The surface this nanobody covers on its target, a bacterial thioredoxin domain-containing protein, is made mostly of loops, where exposed hydrophobic side chains lie beside a few charged ones.

Target sequence: MKYLILILIPLLSFSQQDVPEEYWITDSEFEKAINSNEAFGDDNTKPVVVEFWAKFNETNCFADWDKLEDVVYYRIDIAKAPIAKKKYRVRMAPTLIVFKDGVKEVVFKAGLDLLLPADLNEIQESINEINNASKF

Starting nanobody: QVQLVESGGGLVQAGGSLRLSCVVSGSISDIDFSGWYRQAPGKQRELVAAIDDGGSTYYVDSVKGRFTISKDNAKKTVYLQMNSLKPEDTADYFCNLIDEDDFDSGVWGQGTQVTVSS

Predicted complex (target, then binder):
């Protein structure tokens, strides 16, 4: 009788949006990750979105990571990513950067209010525009 | 390694003023972001005010016009001037920062208690 609550408890208490381990990348993996679609052929390359995440603002992380479509998603801990942070000039978390074939295309950076300036629909629209441009 | 020390809290009557200080020590470079947060008993920690490296500021609506965040880069100190204090401002106040060279997402001070009596 008290069984189904155990399955739902993580979803009901989900305020800090954990991602599965396979979606986390390290600083050393970063450049390969943003170019990962090259190994599978250019006809079907997807953009790569990387969320630069930080513990101090983890409650405002991008919660809809699993609802993005037609994109590869990764998360990186900014405190452990000095090379990527410096190269892409990331100074706030969360910061989402959308890459196409290893090239930075769009940035969504949390403002001084510590909130991303875009929701799922706005981020997805940018991904769709990148995908449509590459179809030409 | 960076350490934060908050000070300036205390007991004050409604309508009074306090100035909080957050002194940053240790090996740091330029601070990209500094924020003041507060936590009342039984509530979550909330952002109160923030200032970036360029001096742009943000305030939560409940403190706009009453609180002022500022910094002194030479002293490695971030301030929160709190005017027209209300009992609802009673909380533990914490500072946090982001360092340009080392992003330390877990850097919190020990906090300073502000108690506003009616």

Residues are numbered sequentially along each chain, not by an antibody scheme. At the start, the binder's CDR3 loop lies over target Phe56, Ile78 and Ala79. CDR1 and CDR2 meet target Arg91 and, together with the framework, surround the target loop from Leu112 to Leu114.

All structures and outcomes here are computed predictions that no experiment has tested. Each round makes replacements in the parent, the best design so far, and is compared with it.

## Round 1

Problem: What happens when F33Y+F103Y adds a hydroxyl to one ring in CDR1 and another in CDR3?

Solution: The variant ranks worse, and the parent stays. Binder Phe33 rests against target Met92, Leu112 and Leu114, and binder Phe103 against target Phe56, Ile78 and Ala79. The variant cannot be placed reliably, so its contacts cannot show whether one hydroxyl or both are at fault.

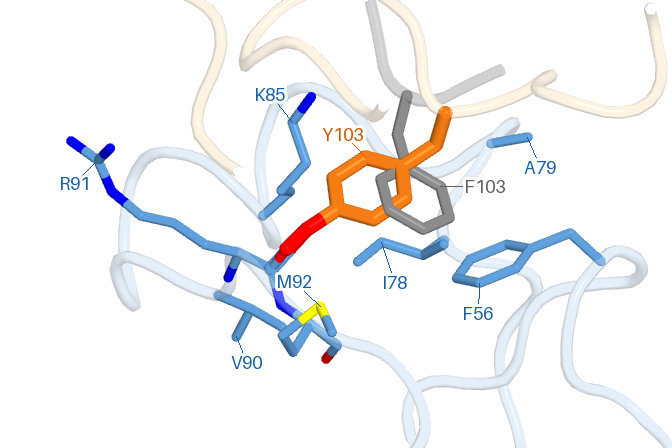
F103Y near target Phe56, Ile78 and Ala79, with the old side chain gray, the new one orange and target residues blue. Throughout, dashed lines are the polar contacts of just the one model drawn; some don't hold up in repeat predictions, and the text doesn't count them.

## Round 2

Problem: D32E+Y58V lengthens an acid in CDR1 and shrinks a CDR2 side chain. How does it fare?

Solution: It comes out far behind in the prediction. In the parent, Asp32 forms a salt bridge with target Arg91, and Tyr58 covers target Leu112 and Asp113. Valine may be too short to provide that cover, but the variant's position is uncertain and neither replacement is isolated.

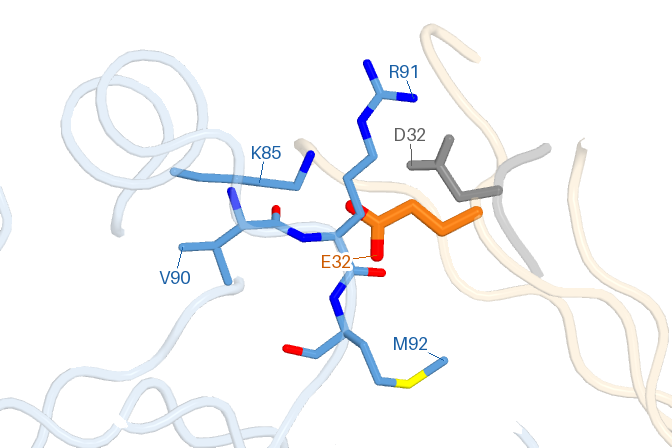
D32E, laid onto the parent's pose, near target Arg91 and Met92.

## Round 3

Problem: What does Y58F, which removes only a hydroxyl from CDR2, do?

Solution: It is predicted to be harmless, with no gain, and is not kept. Phenylalanine touches target Leu112 and Asp113 just as tyrosine does, suggesting that the hydroxyl is dispensable. Binder Asn96 and Trp108 also pick up contacts with target Phe56, without net benefit.

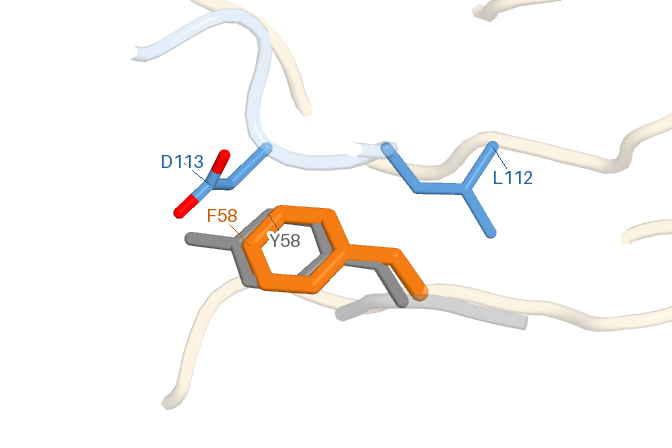
Y58F beside target Leu112 and Asp113.

## Round 4

Problem: D32F trades a CDR1 acid for an aromatic ring. Which way does the prediction move?

Solution: The modelled interaction gets stronger, and Phe32 is carried forward. The position loses its salt bridge with target Arg91 but still lies against that residue. Arginine's long chain and flat charged end can both accommodate a ring, and binder Asp53 already offers it a negative charge, which may make the trade favorable.

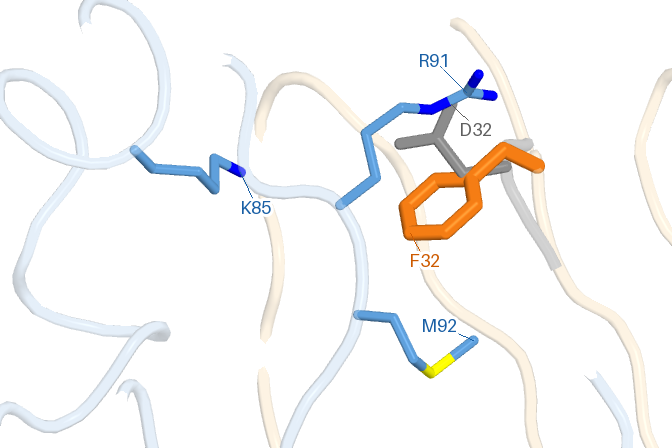
D32F near target Lys85, Arg91 and Met92.

## Round 5

Problem: How does D53E+F103R, a longer acid in CDR2 and a positive charge in CDR3, compare with the parent?

Solution: The pair is predicted to diminish binding and is dropped. Binder Glu53 preserves the salt bridge to target Arg91, but Arg103 finds no lasting partner, whereas the phenylalanine covered target Phe56, Ile78 and Ala79. The binder shifts, its Ile98 leaves target Met92, and its Glu100 loses a backbone hydrogen bond to target Lys85. The missing ring is a plausible but unproven cause.

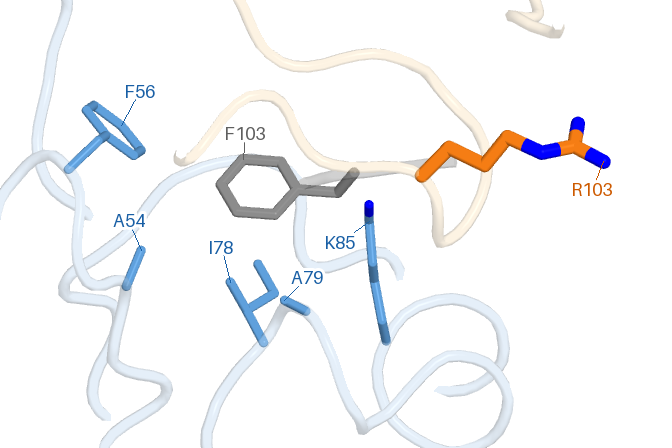
F103R near target Phe56, Ile78 and Ala79.

## Round 6

Problem: I98E+F103G puts an acid and a glycine into CDR3. What follows?

Solution: This variant ranks far worse. In the parent, Ile98 touches target Phe56 and Met92, while Phe103 also meets Phe56 and the patch around it. No dependable pose emerges afterward. Adding a charge and deleting a ring probably leave this hydrophobic surface poorly matched, though their effects cannot be separated.

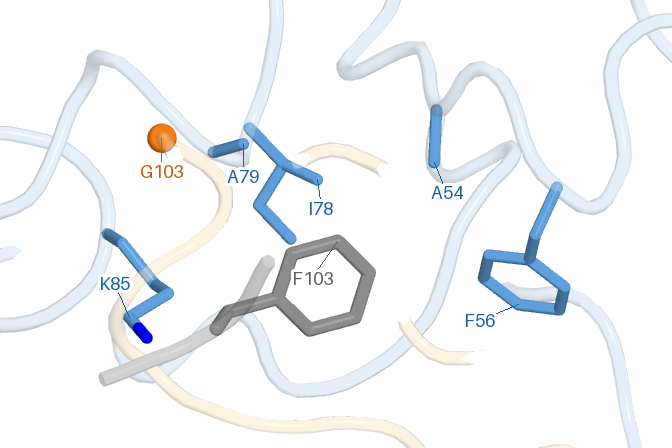
F103G, laid onto the parent's pose, near target Phe56, Ile78 and Ala79.

## Round 7

Problem: What is the effect of G54D+G106F, which gives side chains to glycines in CDR2 and CDR3?

Solution: It is predicted to boost binding, and both replacements join the parent. The contacts do not explain why. Binder position 54 has no persistent target contact before or after, and Phe106 has none where glycine grazed target Lys55 and Phe56. Binder Ile98 even loses touch with target Met92.

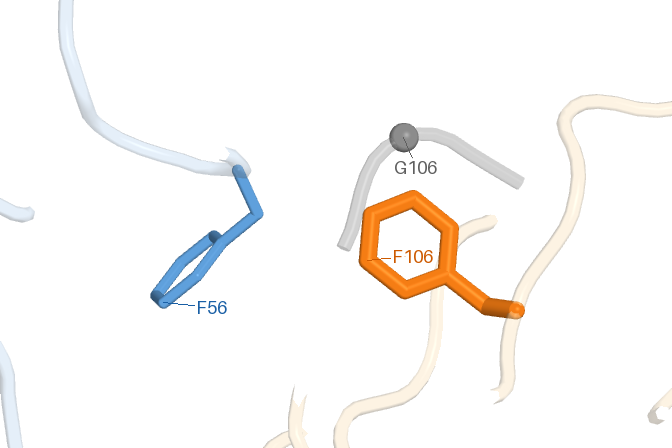
G106F near target Phe56, with the old binder laid onto the new pose.

## Round 8

Problem: E100W turns a CDR3 acid into a large aromatic residue. How does it rank?

Solution: It ranks worse, so Glu100 stays. In the current parent, that glutamate forms salt bridges with target Lys85 and Arg91. Tryptophan gives these up, keeps the backbone hydrogen bond to Lys85 and settles against target Arg91 and Met92, while binder Phe32 loses its contact with Arg91. The new packing apparently fails to repay those losses.

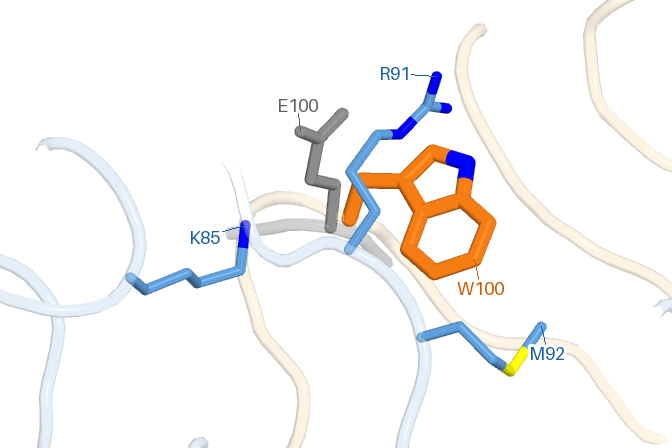
E100W beside target Lys85, Arg91 and Met92.

## Round 9

Problem: What does F103Y do in CDR3 when made alone?

Solution: It comes out ahead in the prediction and is kept. Tyrosine retains the ring's contacts with target Phe56, Ile78, Ala79 and Lys85. It also reaches target Arg91 and hydrogen bonds to its backbone. The likely benefit is a polar anchor added without sacrificing hydrophobic packing.

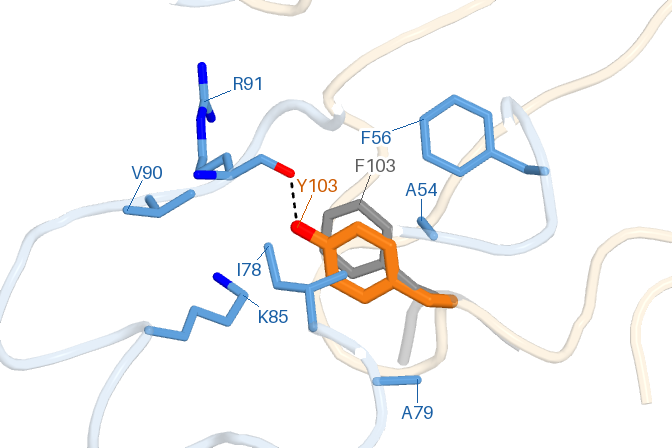
F103Y among target Phe56, Ile78, Ala79, Lys85 and Arg91.

## Round 10

Problem: F33Y+D53E adds a hydroxyl in CDR1 and lengthens an acid in CDR2. What is the result?

Solution: The modelled interaction gets weaker, and the parent stands. Binder Tyr33 keeps the contacts with target Leu112 and Leu114, adds Met92, and hydrogen bonds to the Leu112 backbone. Binder Glu53 still pairs with target Arg91. These contacts leave the decline unexplained, a reminder that an extra hydrogen bond guarantees nothing.

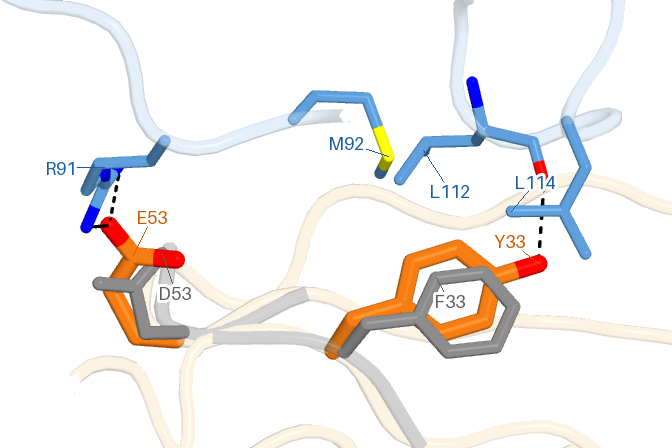
F33Y+D53E near target Arg91, Met92, Leu112 and Leu114.

## Round 11

Problem: How does D30S+D53E fare, pairing the same CDR2 replacement with a serine in CDR1?

Solution: It ranks about level with the parent and is not adopted. Binder position 30 has no stable target contact in either form, and either acid at 53 bridges to target Arg91. This points toward F33Y as the liability in round 10, although it is not tested alone.

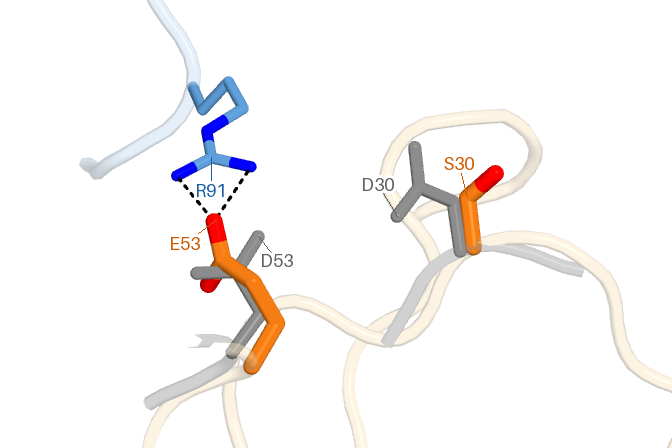
D30S+D53E shown with target Arg91.

## Round 12

Problem: T57Y places a large ring in CDR2. What does that do?

Solution: Predicted binding is essentially unchanged, and Thr57 remains. Threonine and tyrosine each only brush target Leu112, so the extra bulk seems to find nothing more to hold.

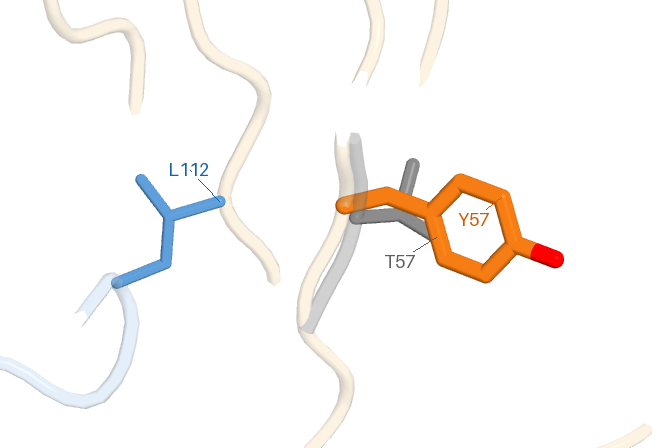
T57Y near target Leu112.

## Round 13

Problem: What comes of I98T, which makes a branched CDR3 side chain smaller and more polar?

Solution: It is predicted to be very harmful. Threonine still touches target Phe56, and binder Glu100 even gains a backbone hydrogen bond to target Lys85, so the contacts alone do not account for the drop. One inference is that the target's ring needs a larger, wholly nonpolar neighbor.

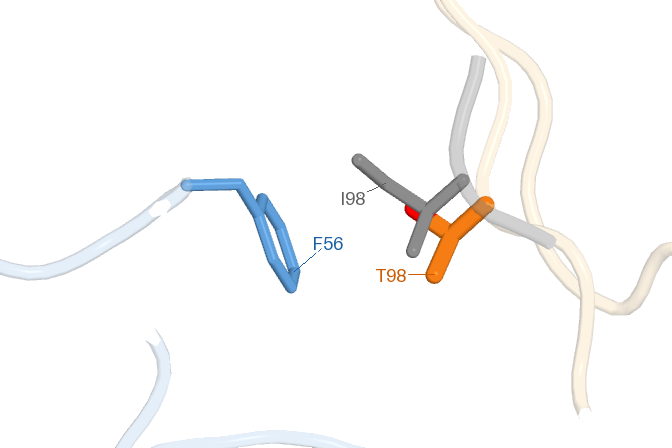
I98T beside target Phe56.

## Round 14

Problem: Y103S keeps a hydroxyl in CDR3 on a much shorter side chain. How does it compare?

Solution: The variant falls far behind in the prediction and cannot be placed with confidence. Binder Tyr103 spans from target Phe56, Ile78 and Ala79 to the backbone of target Arg91. Serine presumably can neither cover that patch nor carry its hydroxyl so far.

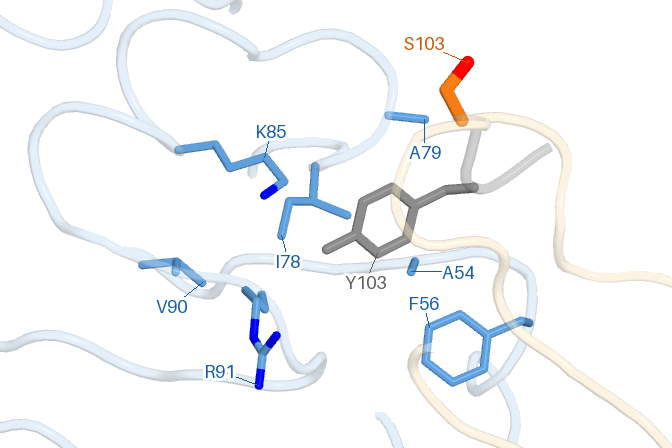
Y103S, laid onto the parent's pose, near target Phe56, Ile78 and Arg91.

## Round 15

Problem: What happens with I98V+Y103M, which puts different hydrophobic side chains at both CDR3 positions?

Solution: The modelled interaction gets much weaker, and the pair is rejected. Binder Val98 still meets target Phe56. Binder Met103 holds target Phe56, Ile78 and Ala79 but loses Lys85 and Arg91, including the hydrogen bond. Binder Asp104 now touches target Ala79 and approaches target Asp77, where like charges may repel. Hydrophobicity alone appears insufficient, though neither replacement can be blamed separately.

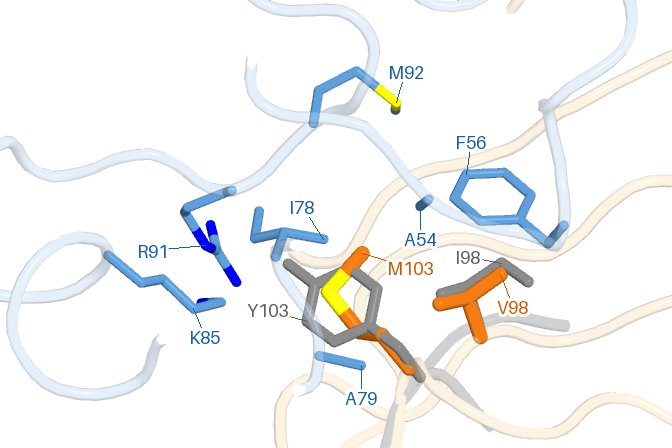
I98V+Y103M near target Phe56, Ile78, Ala79, Lys85 and Arg91.

## The design and its lessons

The best design carries D32F+G54D+F103Y+G106F. It ranks far better than the start, and its interface is predicted with confidence.

Final nanobody: QVQLVESGGGLVQAGGSLRLSCVVSGSISDIFFSGWYRQAPGKQRELVAAIDDDGSTYYVDSVKGRFTISKDNAKKTVYLQMNSLKPEDTADYFCNLIDEDDYDSFVWGQGTQVTVSS

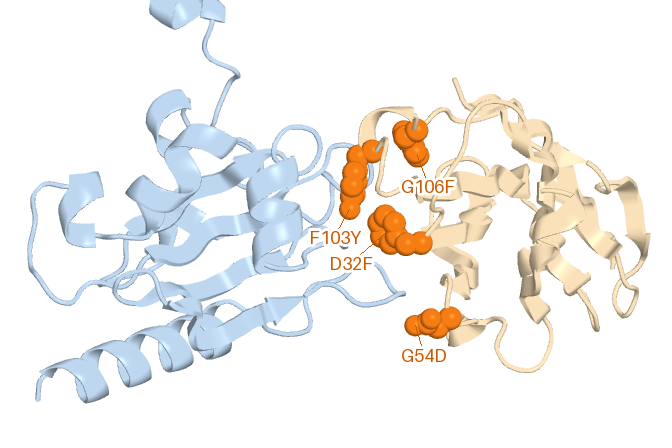
The whole final complex, with the target pale blue, the binder pale orange and side chains that differ from the start as orange spheres.

Over target Phe56, Ile78 and Ala79, the predictions favor an aromatic ring at binder position 103, best of all a tyrosine that reaches the target's Arg91 backbone, with isoleucine at 98 beside Phe56. Around target Arg91, they favor a mixture of binder residues: phenylalanine at 32, an acid at 53, and glutamate at 100, which also pairs with target Lys85. The target's Leu112 to Leu114 loop is held by binder Phe33, Tyr37, Leu47, Asp52 and a ring at 58, either tyrosine or phenylalanine. Binder Asp54 and Phe106 are favored as a pair, for no evident contact reason.

The predictions argue against threonine at binder position 98 and tryptophan at 100. Every variant without a ring at 103 also ranks behind its parent, as do both with tyrosine at 33, although the case against Tyr33 rests only on paired replacements.